Scientist: The target is a bacterial glutaredoxin family protein: MSQKLKLNLYYRQQCHLCEDMLQLLQPYIDDKNIQLEVFDIDTDPKLLEKYTLLIPVLTDQDDNEICHYFFDKISFEDYLNKVSKCINAK

The starting antibody Fv is: VH: EVQLVESGGGLVQPGRSLRLSCTTSGFTFSDYAMSWFRQAPGKGLEWVGFILPKGRGGTAEYAAFVKGRFTISRDDSRSIAYLQMTSLKPEDTAVYYCSRYDGLRTTYDYWGQGTLVTVSS VL: DILMTQTPLSLSVTPGQPASISCKSSQSVVENNTRRGLYWYLQKPGQSPQLLIYEISNRFSGVPERFSGSGSGTDFTLKIRRVEAEDVGVYYCMQLLRLPLTFGQGTKVEIK

Predicted complex (target, then binder):
């Protein structure tokens, strides 16, 4: 049984780029490749300080950035492949 | 060519108001966050605030020194960012710059030439 | 707020010699291997600031290879391998890991 990748999306309401990124991620959520947790930066002053200029930001569960602003499918699938290979090699 | 041109600076008395404009061309202004910075004569650079593009909420953030006195706004149809300054103090005397936020490089890549604001009696 | 401290504040360099500018932050401006919130700007005499280095070590378009940035955590360095006359001006480090954006005091570089 492969384990789902847990990812974080930092976003804001009324953010078209954030909505676009969420839509582009949906196939991977539907296919059970990832589990996505979404954080509204307006609910936490520390998230506002960090992410206001960067949103949307996609990170792994340790908050290493995968991408921001625009979803890059090639880079994201390369990331998924690397993580899958690391899991299999162990 | 990316261009940013600040205007509206001048001599004003303390307590008065002034509006600066940042007129831009050569890029899709509505996609970019815009910042204001300032530099007092002979001093270093200081961040004043920024405004996000409407597609990312259109909100503004300000440095503590100017919060409540300054308002940043944008007119995407004219490709202009504004800095409305009220209750001006002598400490606000500076060259004011606007700059474009490049979200891919996560910093400010192009800056205008600046406009001088002098607040003095 | 994250305080940025530059040393030296002034530097006189013989043409063709190296220069090195230090920038220290009061707390880390690097998070998780991937967040690198440290930048370098040059302000030449009578000009507005220009971007040199973004995210610690990446040269902006058109920046000569003689400029390099390095560092991690709270300690960062800008190096100019061979200083040229056109490199005169004030160099600023800036952090944008978290608001408010803060600059170092600047380092004035002059030619002897």
């Amino acid at each position: 049984m492969s384990q789902k990748l847990k990812l974080n999306l930092y976003y804001r309401q009324q953010c078209h780029l954030c909505e676009d990124m969420l839509q582009l991620l949906q196939p991977y959520i539907d296919d059970k490749n990832i589990q996505l947790e979404v954080f509204d930066i307006d609910t936490d002053p520390k998230l506002l300080e960090k992410y206001t200029l960067l949103i949307p930001v996609l990170t792994d569960q340790d908050d290493n950035e995968i991408c921001h602003y625009f979803f890059d499918k090639i880079s994201f699938e390369d990331y998924l492949n690397k993580v899958s290979k690391c899991i299999n090699a162990k | 060519e990316v261009q940013l041109v600040e205007s509206g600076g001048g001599l004003v008395q303390p307590g008065r108001s002034l509006r600066l404009s940042c007129t831009t061309s050569g890029f899709t202004f509505s996609d970019y966050a815009m910042s204001w910075f300032r530099q007092a004569p002979g001093k270093g650079l200081e961040w004043v605030g920024f405004i996000l593009p409407k597609g990312r909420g259109g909100t503004a953030e300000y440095a503590a020194f100017v919060k409540g006195r300054f308002t940043i706004s944008r007119d995407d149809s004219r490709s202009i960012a504004y800095l409305q300054m009220t209750s001006l103090k002598p400490e606000d005397t500076a060259v004011y710059y606007c700059s474009r936020y490049d979200g891919l490089r996560t910093t400010y890549d192009y800056w205008g030439q600046g406009t001088l604001v002098t607040v003095s009696s | 707020d994250i305080l940025m401290t530059q040393t030296p504040l002034s530097l006189s360099v013989t043409p063709g010699q190296p220069a090195s500018i230090s920038c220290k932050s009061s707390q880390s401006v690097v998070e998780n291997n991937t967040r690198r919130g440290l930048y370098w700007y040059l302000q030449k005499p009578g000009q507005s600031p220009q971007l040199l280095i973004y995210e610690i070590s990446n040269r902006f378009s058109g920046v000569p290879e003689r400029f390099s940035g390095s560092g991690s955590g709270t300690d960062f360095t800008l190096k100019i391998r061979r200083v040229e006359a056109e490199d005169v001006g004030v160099y600023y480090c800036m952090q944008l890991l978290r608001l408010p954006l803060t600059f170092g005091q600047g380092t004035k570089v002059e030619i002897k």

Where do they meet?

Colleague: Mainly at target R12 to L17, E49 to L54, D62 to E65 and H68 to F70. Binder residues carry HC or LC, for heavy or light chain, and are numbered sequentially along each; unprefixed residues are the target's. All structures and binding effects here come from computation, not experiment.

Scientist: What does HC T107P do?

Colleague: It ranks worse, so the starting design remains the template, the best so far. Neither residue at this CDR-H3 position steadily touches the target. Contacts shift elsewhere, including HC T106 leaving L54, so proline may act by reshaping the loop.

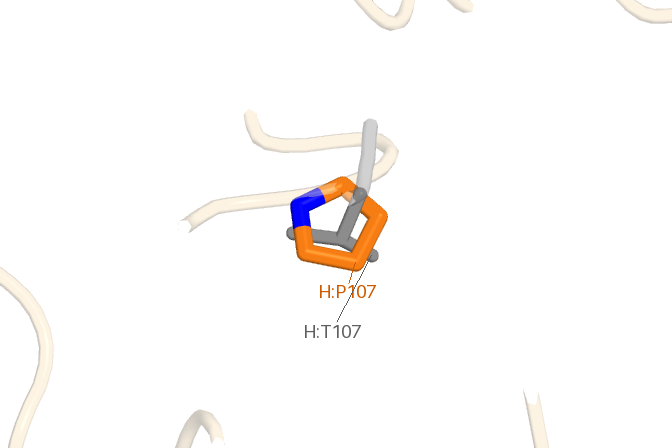
HC T107P, with no target residue close enough to draw; close-ups show old side chains gray, new ones orange and target residues blue. Throughout, dashed lines are the polar contacts of just the one model drawn; the text goes by what most predictions agree on, which may be fewer bonds.

Scientist: And LC R35W/R98Q?

Colleague: That is expected to reduce affinity sharply. In the template, LC R35 lies against L54 and forms a salt bridge with E65, while LC R98 rests on E49. The mutant cannot be placed reliably. Removing two positive charges near acidic residues may be responsible, but the edits cannot be separated.

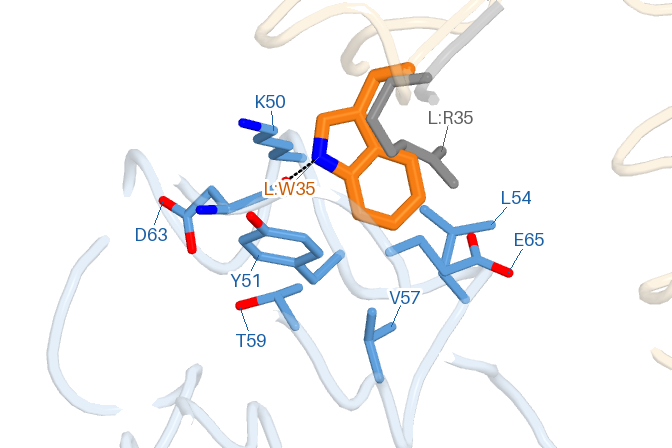
LC R35W with target K50, L54, D63 and E65.

Scientist: How about HC R56Q/T106S?

Colleague: This mutant ranks better and becomes the template. In CDR-H2, HC Q56 keeps arginine's hydrogen bonds to R12 and the L53 backbone. It gives up the L17 contact and the Y69 hydrogen bond, but packs against I55 and bonds to its backbone. An amide, both donor and acceptor, plausibly suits that exposed backbone. HC S106 trades L54 packing for a hydrogen bond to H68, so either edit could contribute.

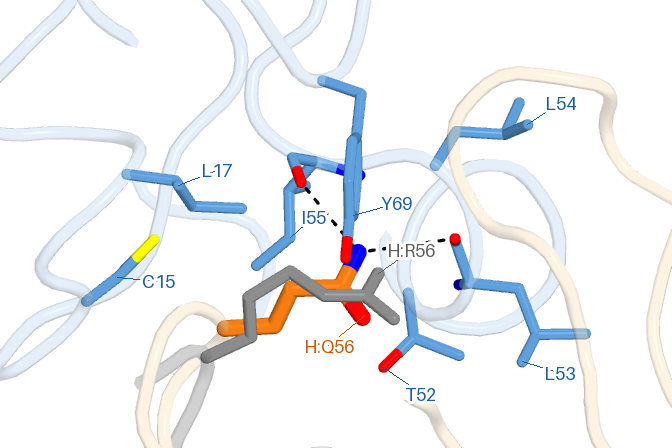
HC R56Q with target L17, L53, I55 and Y69.

Scientist: What about HC Q56H with LC L99P/L101I?

Colleague: It ranks far worse, with no dependable model of the complex. The edits put at risk the HC Q56 hydrogen bonds and the backbone bond between LC L99 and E49; LC L101 only grazes L53. Which loss matters most is unclear here.

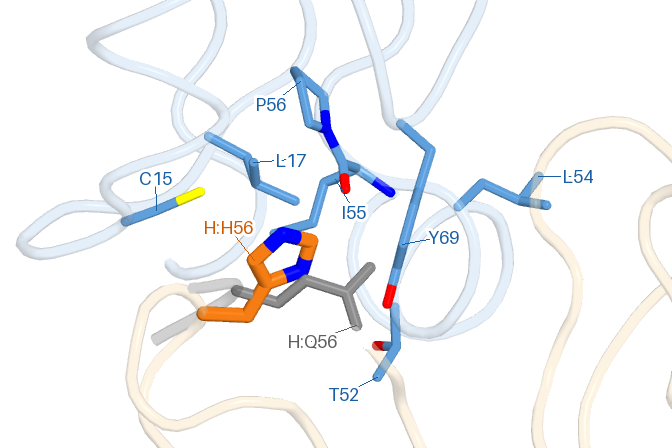
HC Q56H with target L17, I55 and Y69.

Scientist: And HC L104P?

Colleague: It is expected to enhance affinity and is carried forward. Proline lies against Y69 and F70 as leucine does, though a backbone hydrogen bond to H68 is absent from this model. No added contact explains the gain; perhaps the ring holds CDR-H3 in a suitable shape.

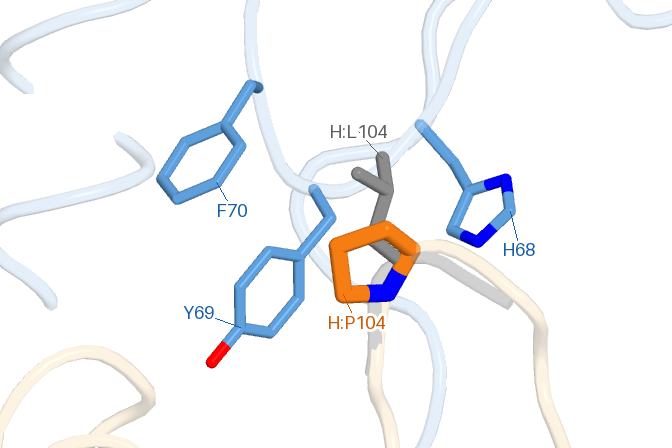
HC L104P with target H68, Y69 and F70.

Scientist: What happens with HC F50M?

Colleague: The mutant ranks worse. Phenylalanine covers both T52 and L53, whereas methionine reaches only L53. A broad, rigid ring seems to fit this helical surface better than a flexible chain.

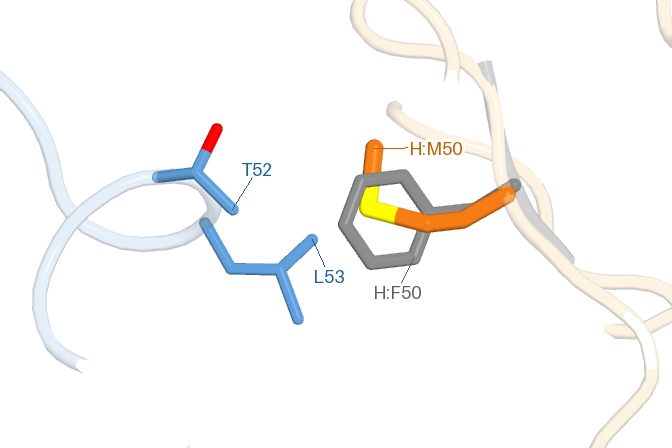
HC F50M with target T52 and L53.

Scientist: How does HC P53D/Y101H with LC V29L fare?

Colleague: It ranks better, and all three edits enter the template. HC D53 forms a hydrogen bond with Y69, which proline only brushes. HC H101 keeps tyrosine's packing against L53, and LC position 29 has no stable target contact either way. Elsewhere, LC L101 settles onto L53 and HC S106 loses its H68 bond. The new Y69 bond may help, but no edit is isolated.

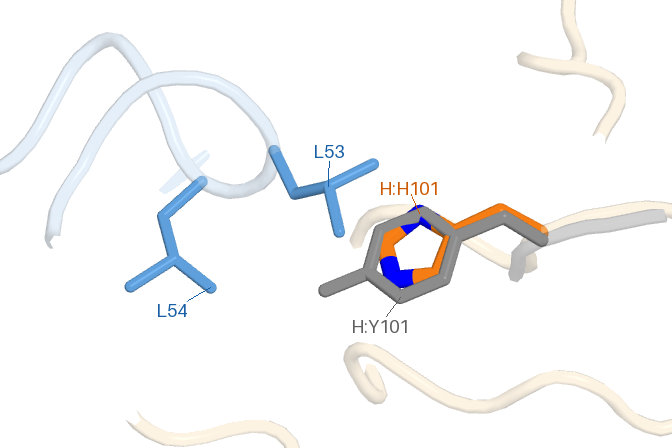
HC Y101H with target L53 and L54.

Scientist: And LC E31Y?

Colleague: Predicted affinity is about the same, so the template stays. A salt bridge from CDR-L1 to K50 gives way to packing against that lysine, suggesting that either interaction serves.

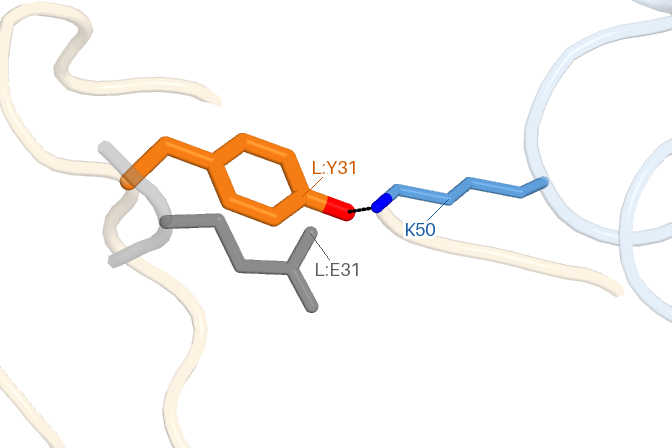
LC E31Y with target K50.

Scientist: What about HC Q56M/G57F?

Colleague: The pair is expected to reduce affinity greatly. Methionine touches C15, L17 and I55 but cannot reproduce glutamine's bonds to the L53 and I55 backbone. Phenylalanine adds packing against Q14 and H16, where glycine makes little contact, while the bonds from HC G55 to L17 and HC T59 to R12 disappear. Extra nonpolar contact apparently fails to compensate.

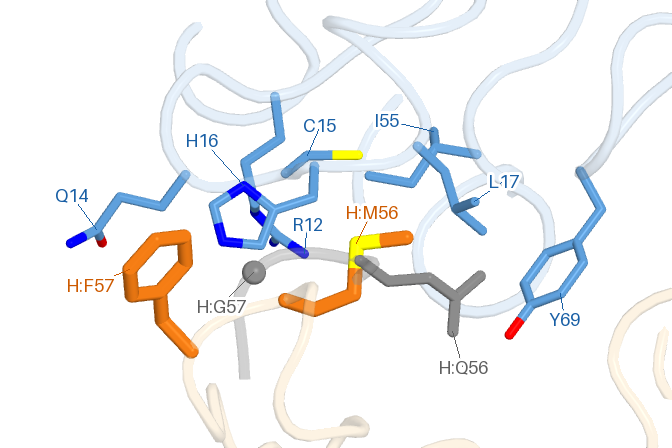
HC Q56M/G57F with target Q14, C15, H16, L17 and I55.

Scientist: And HC Q56N with LC R35K/L96Q?

Colleague: That ranks far worse. HC N56 retains only its backbone bond to R12. LC K35 loses both L54 and E65, which LC R36 picks up, and LC Q96 still meets L53. Several other CDR-H2 contacts go too, so the cause could lie in either chain.

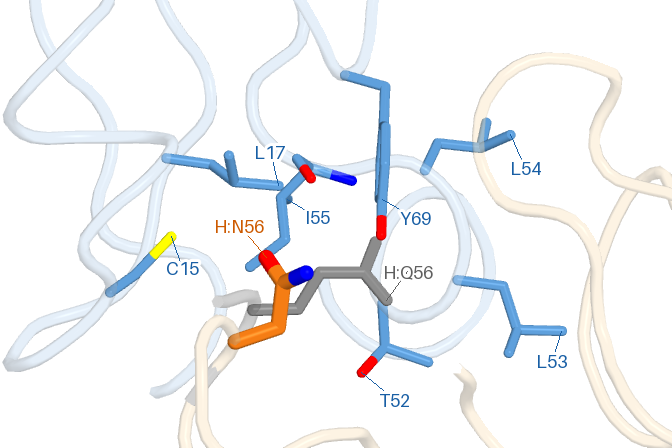
HC Q56N with target L53, I55 and Y69.

Scientist: What does HC Q56N do alone?

Colleague: It also ranks far worse than the template, so this edit suffices for a large drop. The bonds to the L53 and I55 backbone vanish, along with packing against I55 and Y69, and neighboring binder residues lose bonds to L17 and R12. Asparagine has the same amide on a chain one carbon shorter, and probably cannot reach.

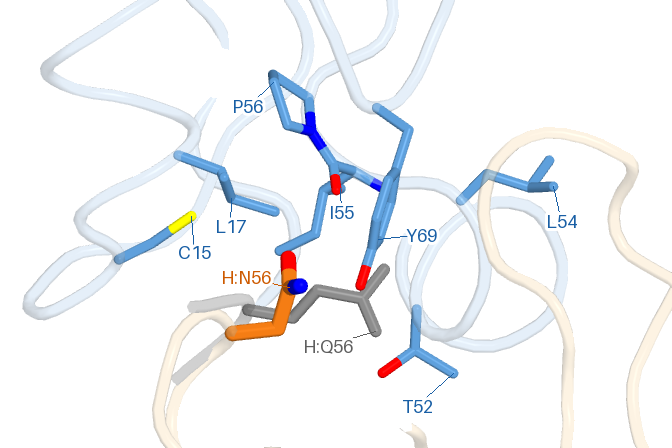
HC Q56N with target L17, I55 and Y69.

Scientist: How about HC T59S?

Colleague: The ranking hardly moves, and threonine stays. Serine loses the hydrogen bond and packing with R12, and the HC Q56 backbone lets go of R12 as well. Those contacts therefore look dispensable.

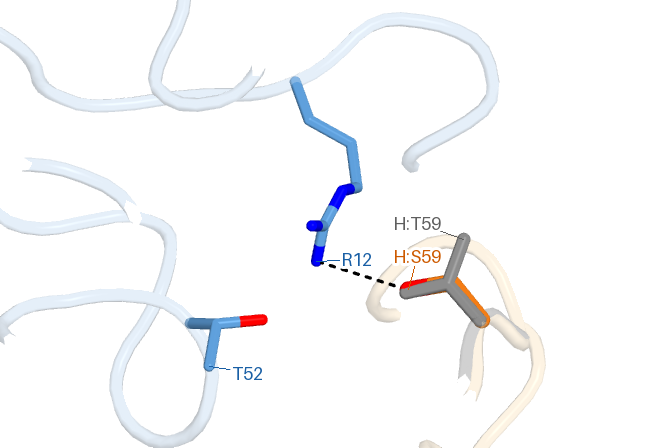
HC T59S with target R12 and T52.

Scientist: And HC D53N/G103R/P104I?

Colleague: Together they are expected to reduce affinity substantially. HC N53 keeps the Y69 bond. HC R103 keeps glycine's backbone bond to H68 and takes over Y69 and F70. HC I104 makes no lasting contact, whereas proline in the current template touches both rings and bonds to H68 through its backbone. Replacing glycine and proline may distort the turn, though no single edit can be blamed.

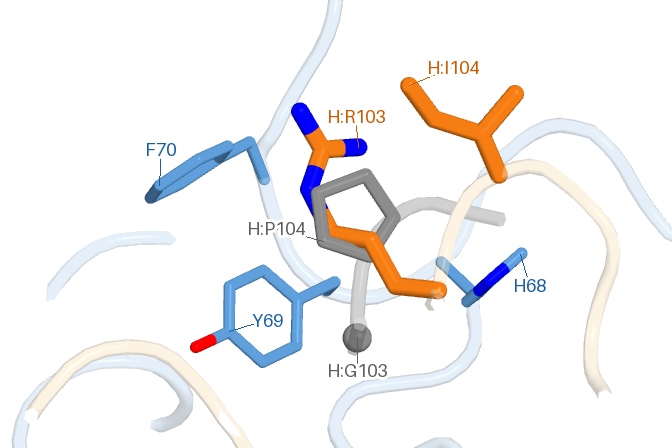
HC G103R/P104I with target H68, Y69 and F70.

Scientist: What does LC L97I change?

Colleague: Little in predicted affinity, and it is not kept. Both side chains merely skim E49 and K50, so moving the branch point probably matters little.

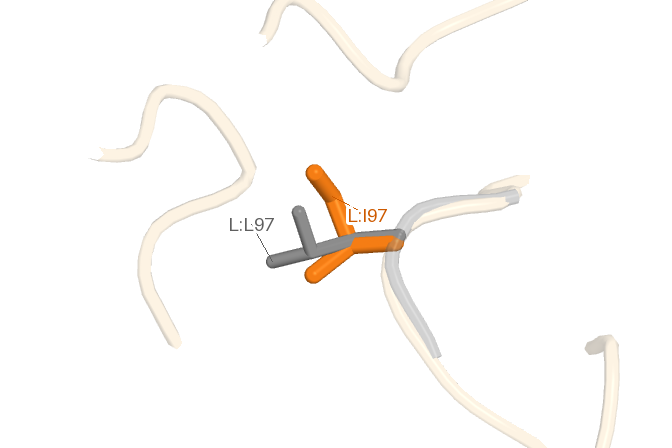
LC L97I, with no target residue near enough to show.

Scientist: And LC N32T?

Colleague: It ranks about level with the template, which stands. Threonine still touches N64 but loses D63 and the hydrogen bond to the D62 backbone. The salt bridge from LC R35 to E65 also goes. The contacts do not explain why this costs so little.

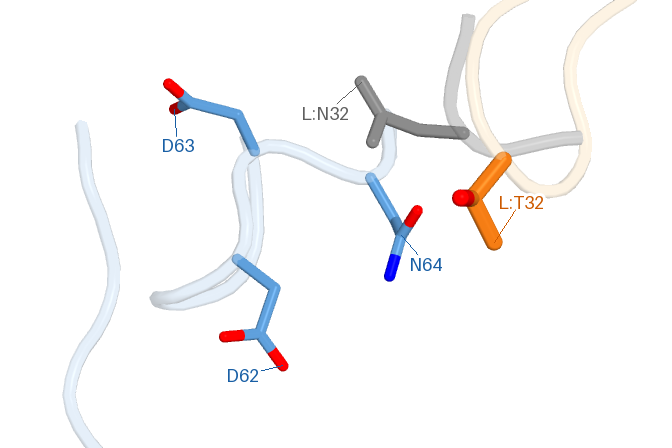
LC N32T with target D62, D63 and N64.

Scientist: What about LC L99P by itself?

Colleague: It is expected to reduce affinity. This CDR-L3 leucine lies against E49 and T52 and makes a backbone-to-backbone hydrogen bond with E49. Proline keeps only the E49 packing. Its lack of a backbone NH is a likely cause, and a new salt bridge from LC R98 to E49 does not make up the loss.

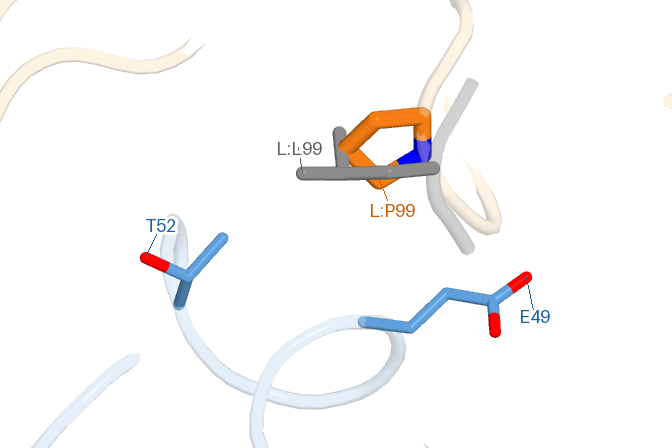
LC L99P with target E49 and T52.

Scientist: How does HC L52F with LC R35L/R98Y do?

Colleague: It ranks far worse, and no trustworthy bound arrangement emerges. HC L52 normally sits against T52 and L53, where a ring might crowd. Both arginines, near E65 and E49, are again replaced, which suggests a role for their charge without proving it.

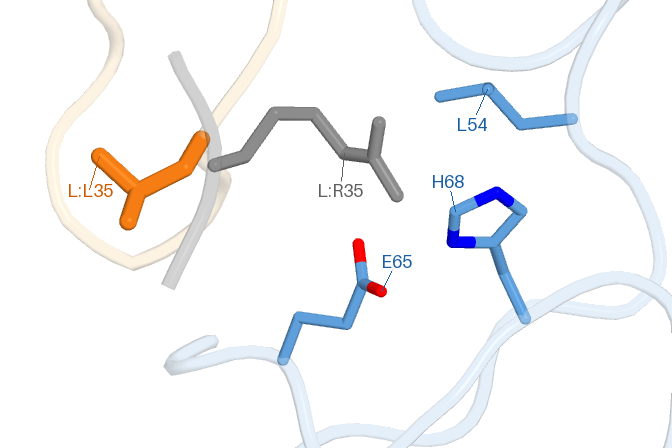
LC R35L with target L54, E65 and H68.

Scientist: And HC K54E with LC L97T?

Colleague: Expected affinity is essentially unchanged, so neither edit is kept. Before and after, the HC position scarcely reaches Q14 and H16, and the LC position stays marginal to E49 and K50. LC R36 replaces LC R35 at L54 and E65 and bonds to H68, hinting that one arginine can cover for its neighbor.

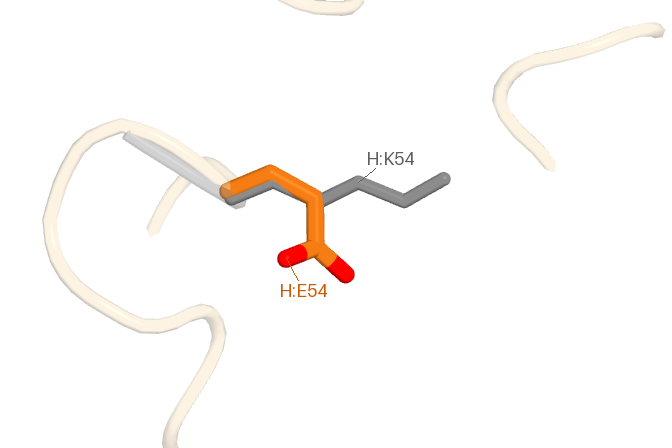
HC K54E, with no target residue within drawing range.

Scientist: Which design is best overall?

Colleague: The one carrying HC P53D/R56Q/Y101H/L104P/T106S and LC V29L. It ranks far better than the start, with a confidently predicted interface: VH: EVQLVESGGGLVQPGRSLRLSCTTSGFTFSDYAMSWFRQAPGKGLEWVGFILDKGQGGTAEYAAFVKGRFTISRDDSRSIAYLQMTSLKPEDTAVYYCSRHDGPRSTYDYWGQGTLVTVSS VL: DILMTQTPLSLSVTPGQPASISCKSSQSLVENNTRRGLYWYLQKPGQSPQLLIYEISNRFSGVPERFSGSGSGTDFTLKIRRVEAEDVGVYYCMQLLRLPLTFGQGTKVEIK

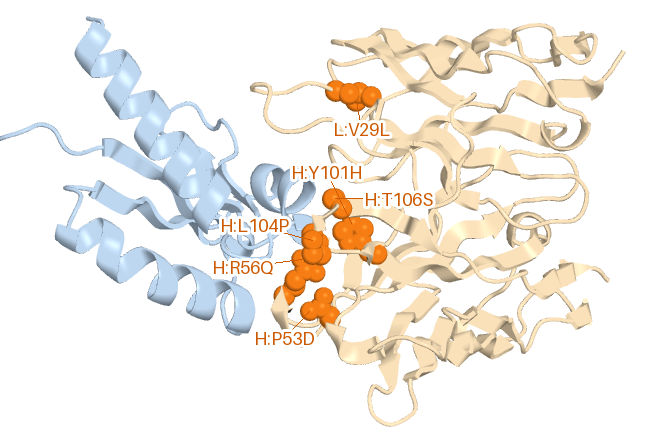
The final complex, with the target pale blue, the binder pale orange and side chains that differ from the start as orange spheres.

Scientist: So what does this target want from a binder?

Colleague: Most clearly, the predictions favor glutamine at HC 56, an amide long enough to bond to the L53 and I55 backbone. They favor covering T52 and L53 with a ring at HC 50 alongside HC L52, and meeting H68 to F70 with HC G103 and HC P104. The best design also offers Y69 a hydrogen-bond partner at HC 53, E65 an arginine from CDR-L1, and E49 a backbone bond from LC L99.

HC 54 and 59 and LC 31, 32 and 97 appear to tolerate the edits tried. The predictions argue against shortening HC Q56, swapping HC F50 for methionine or putting proline at LC 99. Less certainly, since the evidence comes from combined edits, they disfavor removing the HC 56 amide, replacing the glycine-proline pair or losing LC R35 and LC R98 together.